# A nanobody against very short patch repair endonuclease

The nanobody covers a largely helical surface of bacterial very short patch repair endonuclease. Hydrophobic side chains from the target's C-terminal helix and an earlier helix form a patch, bordered by charged residues, a loop and a short helical turn carrying a tyrosine. All structures and binding effects described here are computed, not measured.

Target sequence: MADTLTPDKRSWNMSRIRSTNTKPEMIVRKLLHSLGCRFRLHKKDLPGKPDIVLKKYKIVIFVHGCFWHQHKRCKRSNIPKSNMSYWKPKLNRNTKRDNQHKADLKRADWRTIVIWECETKTIEKLEKKLIKSLS

Starting nanobody: QVQLQESGGGLVQPGGSLRLSCAASGFISENGFMSWVRQAPGEGREWVSSITLRTGRIYYADSVKGRFTIARDNVKNTLYLLMDSLKSDDTAVYYCARHRLPEGTASWGQGTQVTVSS

The two are predicted to dock like this:
């Protein structure tokens, strides 16, 4: 009797934890910390609910899964042909929503940086991208 | 916070070399990074190279990698850009910048002109 959570609440808690603290997002956060950067996480009142907000720069950072957000020219975004009719409509809706959020953020004078999960595999390349974007 | 002054620019022939200096006055914390950024006539600013202050990690734009070397002298409080094998495309005003995180502010020098002409 160590678990006092109901099945629905227990599942919700585990899902919420995993959906907001992915390995790629944690890599980006650790790197920003190593540069001395301070930031806010998961700004729910901004279009697209950016993963990281650098308020003084007016910059938001999205950490995108390559498949889910369809990283162009990336092996991780390929859709198996046998599953095309299932996935293509879902992924097209995500892409349209992502583009609308970027447009909304631009109209509110926010700059958007997108970091793809595959870009987090080499820490030196990721840091270079961040530094270039912040310069 | 910190004042930056670049020097060492000038006129040089293609294939030549120059050393730019960026003297910093005032305290430089370990947060953030320092950069060289250049601007050619009629163009936007182009990032050239950076060094992180806490860890000393060094990065170059692809256009200059292998030809340019960034270095920092903490005793003299000076950032350098050693430029070798210069090309006409390297003609620009070169700026030194200190990017403070998390404040999101940068200190910029006034720039030094580099002209590579055949």

Numbering is sequential along each chain and follows no antibody scheme. Initially, the binder's CDR1 meets target Leu35, Gly36, Ile131 and Leu134, CDR2 and the framework lie along the C-terminal helix, and CDR3 reaches target Cys37, Arg38 and Tyr57. Each trial is compared with the running best.

## The CDR3 loop

Trial 1, serine in place of binder Leu101, is expected to enhance affinity and becomes the running best. Leucine rests against target Leu35, Cys37, Tyr57 and Leu134, whereas serine only grazes Gly36. These local losses do not explain the gain, which may come from a shift in pose that brings binder Phe33 against target Leu35 and binder Trp47 against target Ile131.

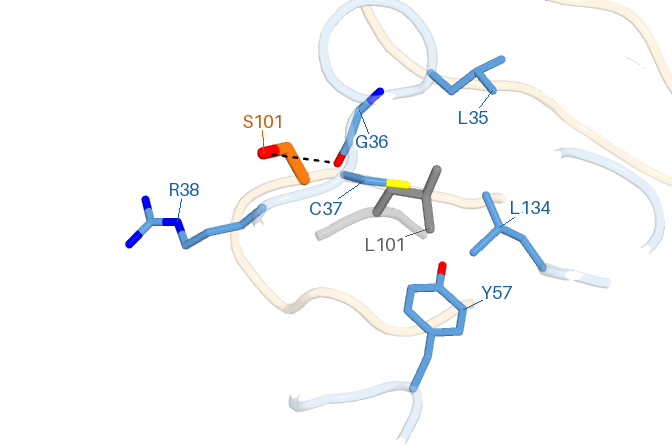
Serine (orange) in place of Leu101 (gray), with target residues including Leu35, Cys37, Tyr57 and Leu134 in blue. In every panel, a dashed line is a polar contact in that particular model; the text counts only contacts that most of the models share.

Trial 2 puts tryptophan in place of binder Glu103, a predicted gain that is carried forward. Glutamate scarcely reaches target Lys56. In a new pose, tryptophan lies against target Leu32, Leu54, Tyr57, Ile59, Ile61 and Ile113, suggesting a benefit from burying its large ring among nonpolar side chains.

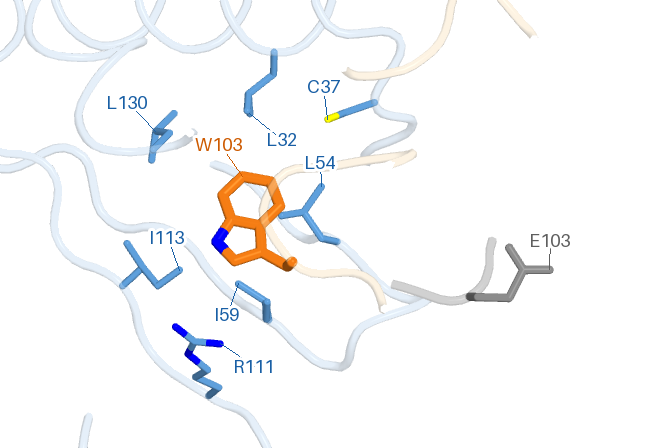
Tryptophan in place of Glu103, with the old binder laid onto the new pose, near target Leu32, Leu54, Ile59 and Ile113.

In trial 3, leucine in place of binder Ser101 scores below the running best. Leucine regains target Leu35 and Cys37 but gives up the hydrogen bond and packing that serine now makes with target Tyr57. Binder Pro102 also loses its contacts, so serine appears to suit this arrangement of the loop better.

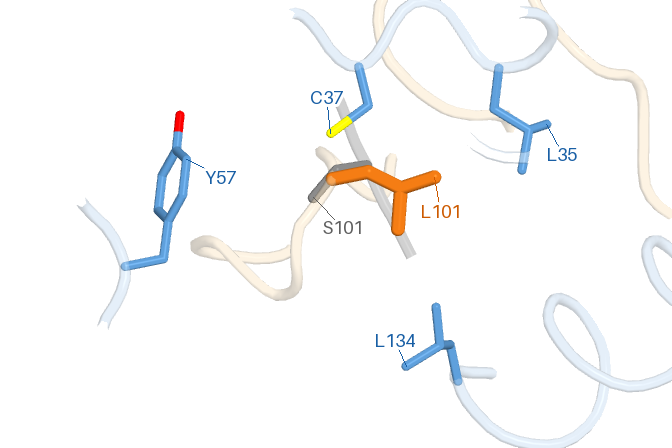
Leucine in place of Ser101, with target Leu35, Cys37, Tyr57 and Leu134.

With glutamine in place of binder Gly104, trial 4 is predicted to bind more weakly. Glutamine leans on target Tyr57, which glycine hardly touches, but binder Ser101 stops packing against that ring and binder Asp62 loses its salt bridge to target Lys128. These losses may outweigh the added contact.

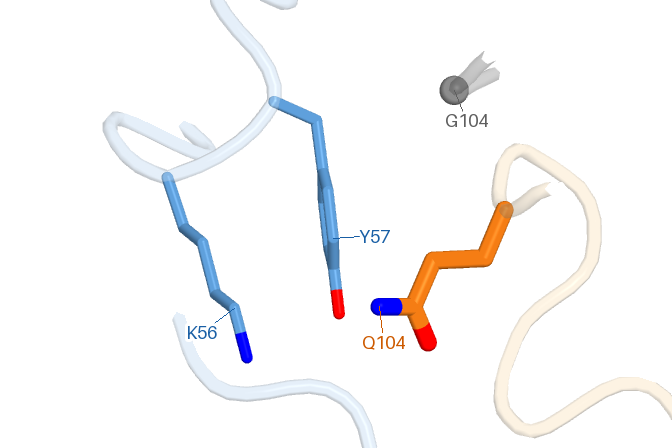
Glutamine in place of Gly104, beside target Lys56 and Tyr57.

Trial 5, alanine in place of binder Pro102, underperforms in silico. Proline sits against target Leu35 and Leu130, while alanine only brushes Gly36 and Cys37. The pose moves, and binder Gly32 loses its backbone hydrogen bond to target Leu35. The rigid proline ring plausibly steadies this form of the loop.

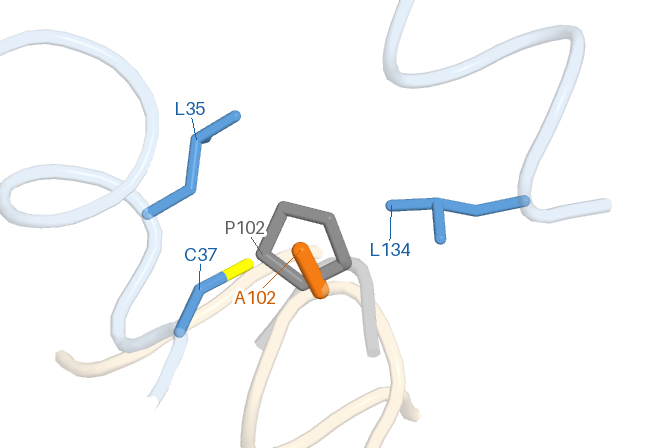
Alanine in place of Pro102, with the old binder laid onto the new pose, near target Leu35, Cys37 and Leu134.

## The three CDRs around target Leu35 and Tyr57

Trial 6 combines three binder mutations: isoleucine in place of Phe33, valine in place of Thr52 and serine in place of Arg54. The result is a predicted loss. Isoleucine keeps target Ile131 and adds Leu35, and valine retains threonine's contact with Leu35. Serine bonds to the backbone of target Ser34, replacing arginine's packing there and its bond to the His33 backbone. Binder Gly32 and Arg57 also lose hydrogen bonds, and no single mutation can be blamed.

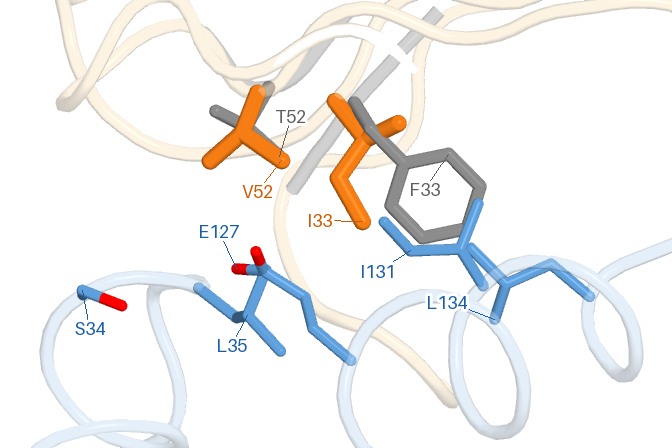
Valine in place of Thr52 and isoleucine in place of Phe33, with target Ser34, Leu35 and Ile131.

In trial 7 the binder carries valine in place of Thr52, glutamate in place of Trp103 and glutamine in place of Gly104, which together are expected to reduce affinity. The pose shifts, with valine still touching target Leu35 and glutamine finding no lasting partner. Glutamate trades tryptophan's hydrophobic contacts for a backbone hydrogen bond to target Lys56. That exchange probably contributes, given trial 2.

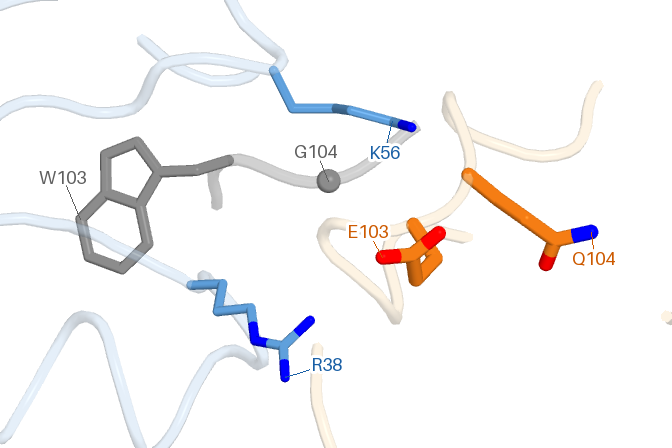
Glutamate in place of Trp103 and glutamine in place of Gly104, with the old binder laid onto the new pose, near target Arg38 and Lys56.

In trial 8 the binder carries leucine in place of Ser101, alanine in place of Pro102 and glutamine in place of Gly104. It is predicted to bind more tightly, and all three mutations are kept. In a shifted pose, leucine extends beyond serine's partner, target Tyr57, to Leu35, Cys37 and Leu134. Alanine exchanges proline's contacts for packing against target Arg38 and a backbone hydrogen bond with Gly36. Glutamine lies against target Leu54 and Tyr57 and bonds to the backbone of Arg38, Lys55, Lys56 and Tyr57.

Each mutation alone scores below the same parent, so their effects depend on one another. Removing proline may free the loop to seat leucine and glutamine together.

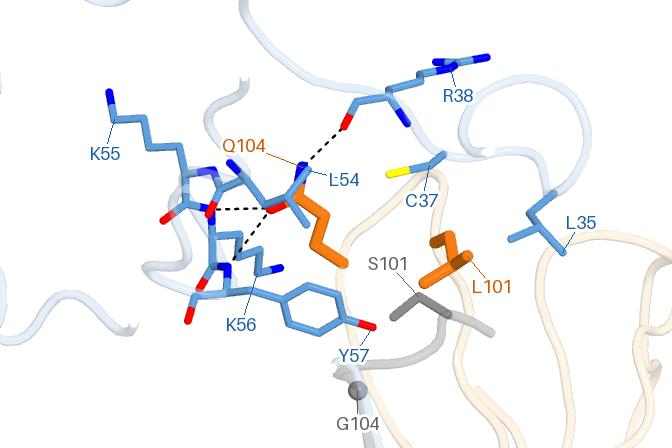
Leucine in place of Ser101 and glutamine in place of Gly104, with target Leu35, Cys37, Arg38 and Leu54 to Tyr57.

## The periphery and the polar contacts

Trial 9, glycine in place of binder Ser29, leaves predicted affinity essentially unchanged and is not kept. Neither residue makes a persistent contact with the target.

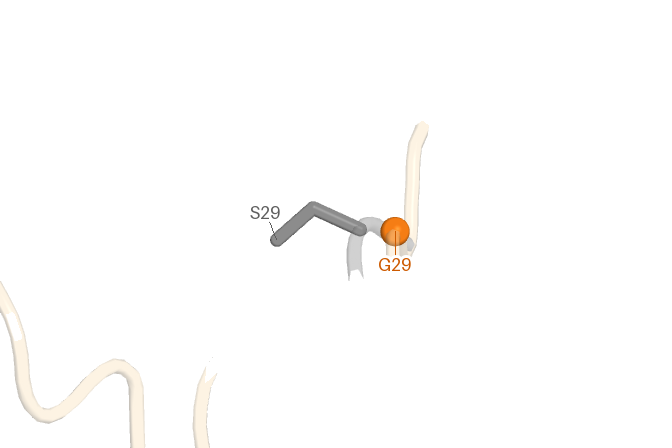
Glycine in place of Ser29, with no target residue close enough to draw.

Valine in place of binder Gln104 gives a predicted loss in trial 10. Valine touches target Lys56 and Tyr57 but has no amide to reproduce glutamine's bonds to the target backbone, which is the likely cost. Hydrogen bonds from binder Ser35 to target Ser135 and from binder Thr105 to target Tyr57 also disappear.

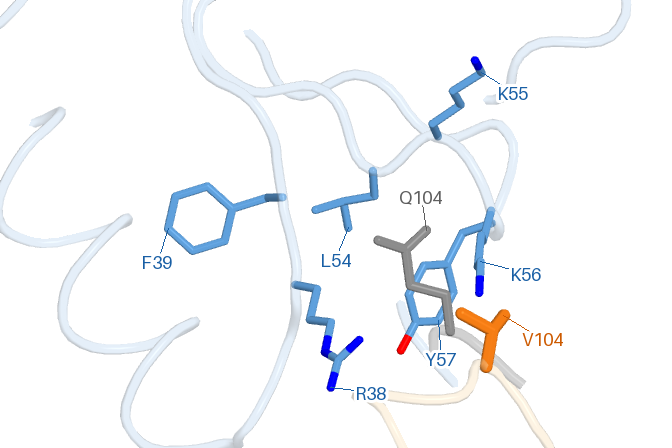
Valine in place of Gln104, with target Arg38, Phe39 and Leu54 to Tyr57.

Trial 11 puts asparagine in place of binder Arg57 and scores level with the running best, so arginine stays. A hydrogen bond replaces the salt bridge to target Glu127, suggesting that a neutral polar partner suffices.

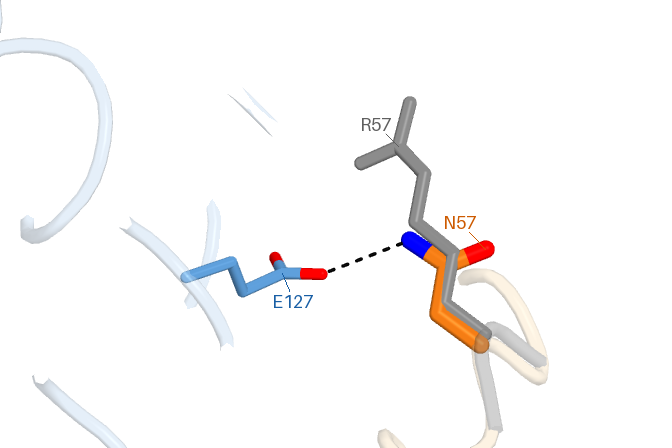
Asparagine in place of Arg57, beside target Glu127.

Threonine in place of binder Ile58, in trial 12, makes no appreciable difference in silico and is not adopted. Neither side chain engages the target steadily.

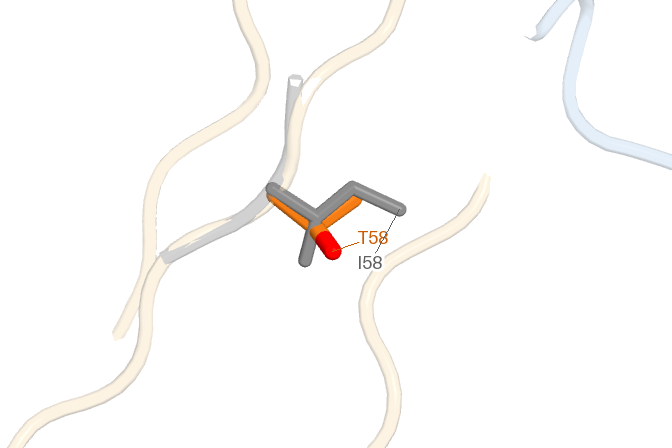
Threonine in place of Ile58, with the old binder laid onto the new pose and no target residue close enough to draw.

Trial 13, arginine in place of binder Gln104, is expected to reduce affinity sharply. Arginine rests only on target Lys56, and glutamine's hydrogen bonds vanish along with those of binder Ser35 and Thr105. Although arginine can donate hydrogen bonds, it may be too long for this site, and its charge may be unwelcome near target Arg38, Lys55 and Lys56.

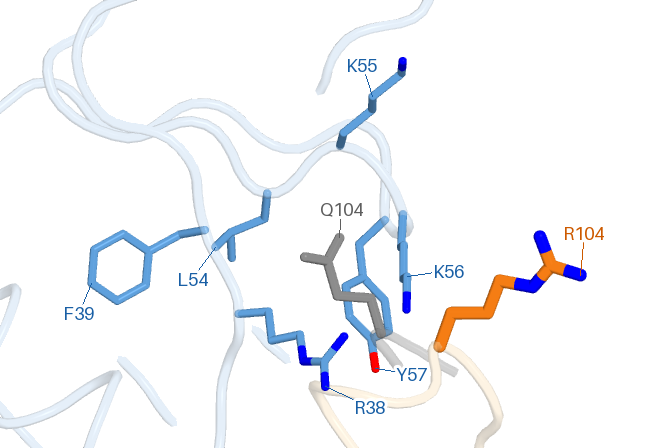
Arginine in place of Gln104, with target Arg38, Phe39 and Leu54 to Tyr57.

## The hydrophobic patch

With valine in place of binder Thr52, trial 14 scores about the same as the running best, and threonine stays. These similarly shaped residues both contact target Leu35, so the hydroxyl appears dispensable.

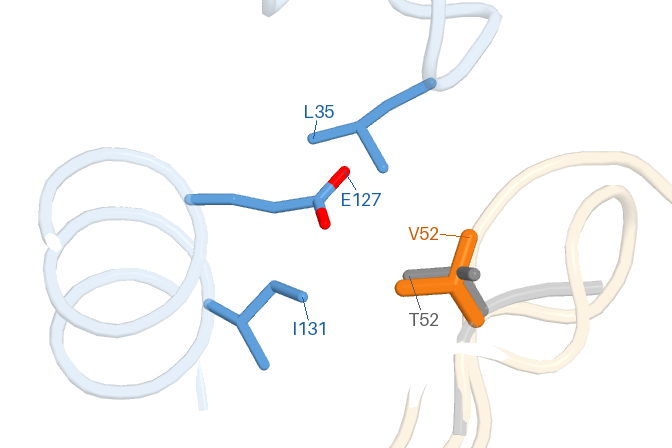
Valine in place of Thr52, with target Leu35, Glu127 and Ile131.

Phenylalanine in place of binder Ser50 brings a large predicted loss in trial 15. Serine lightly touches target Ile131 and Ser135. The ring presses against Ile131, but the pose changes, parting binder Phe33 from target Leu134 and binder Trp47 from target Lys128. There is probably too little room for it.

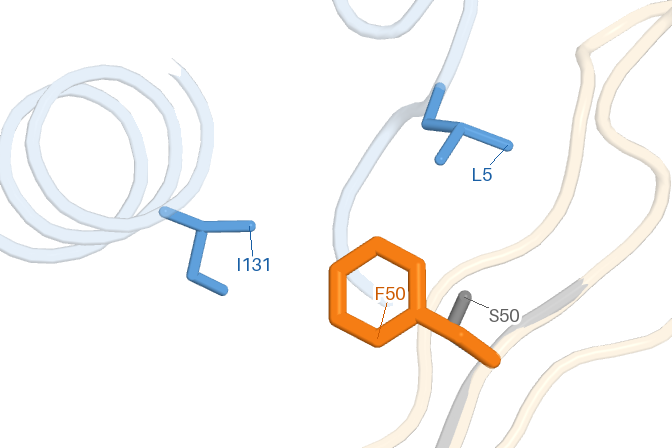
Phenylalanine in place of Ser50, with the old binder laid onto the new pose, near target Leu5 and Ile131.

Trial 16, phenylalanine in place of binder Leu101, is predicted to bind more weakly. The ring keeps target Leu35, Cys37 and Leu134 but loses Tyr57, while binder Asn31, Gly32 and Thr52 lose contacts at target Leu35 and Gly36. Leucine's smaller, branched shape seems to fit better.

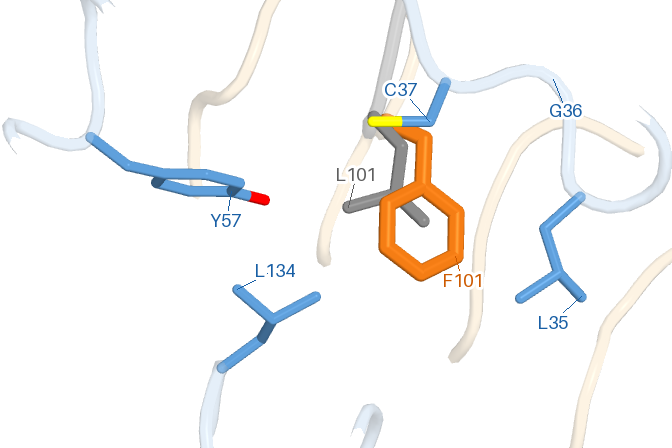
Phenylalanine in place of Leu101, with target Leu35, Gly36, Cys37, Tyr57 and Leu134.

In trial 17, histidine in place of binder Thr52 scores far below the running best. Threonine's packing against target Leu35 gives way to glancing contacts with Leu35 and Glu127. The pose shifts and binder Asn31 and Gly32 lose their hydrogen bonds to the target backbone, suggesting that the bulkier ring displaces CDR1.

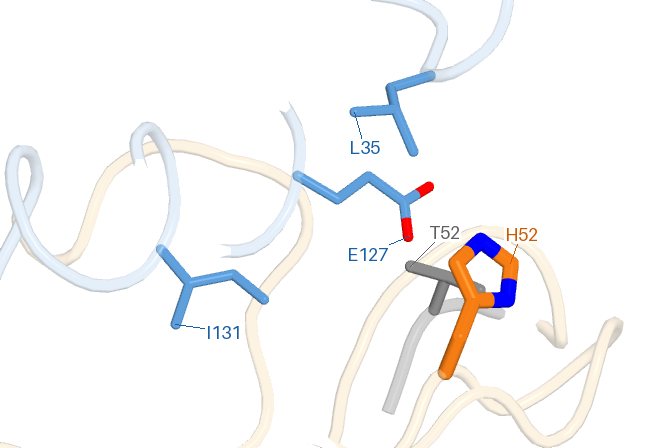
Histidine in place of Thr52, with target Leu35, Glu127 and Ile131.

## The interface as a whole

The best design overall comes from trial 8 and is predicted to bind far more tightly than the start. It has alanine in place of Pro102, tryptophan in place of Glu103 and glutamine in place of Gly104, with Leu101 restored.

Final nanobody: QVQLQESGGGLVQPGGSLRLSCAASGFISENGFMSWVRQAPGEGREWVSSITLRTGRIYYADSVKGRFTIARDNVKNTLYLLMDSLKSDDTAVYYCARHRLAWQTASWGQGTQVTVSS

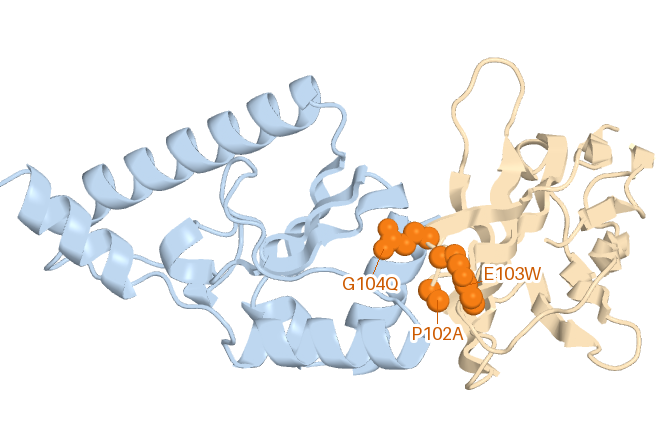
The final complex, with the target pale blue, the binder pale orange and side chains that differ from the start as orange spheres.

The predictions favor a binder that covers target Leu35, Ile131 and Leu134 with closely fitting side chains and hydrogen-bonds to the neighbouring backbone. In CDR3 this means leucine at 101, alanine at 102 and glutamine's neutral amide at 104, taken as a set. Tryptophan is favored over glutamate at 103 in an earlier pose, but it is not among the final contacts, so its role there is uncertain.

Elsewhere, binder Asn31 and Gly32 hold the target backbone at Gly36 and Leu35, while the binder's aromatic Phe33, Trp47 and Tyr59 cover the C-terminal helix. Binder Asp62 pairs with target Lys128, and either arginine or asparagine at binder position 57 serves target Glu127. Binder position 50 favors a small residue and 52 a compact one such as threonine or valine, while 29 and 58 tolerate the mutations tried. The predictions disfavor aromatic rings at 50, 52 and 101, and valine or especially arginine at 104.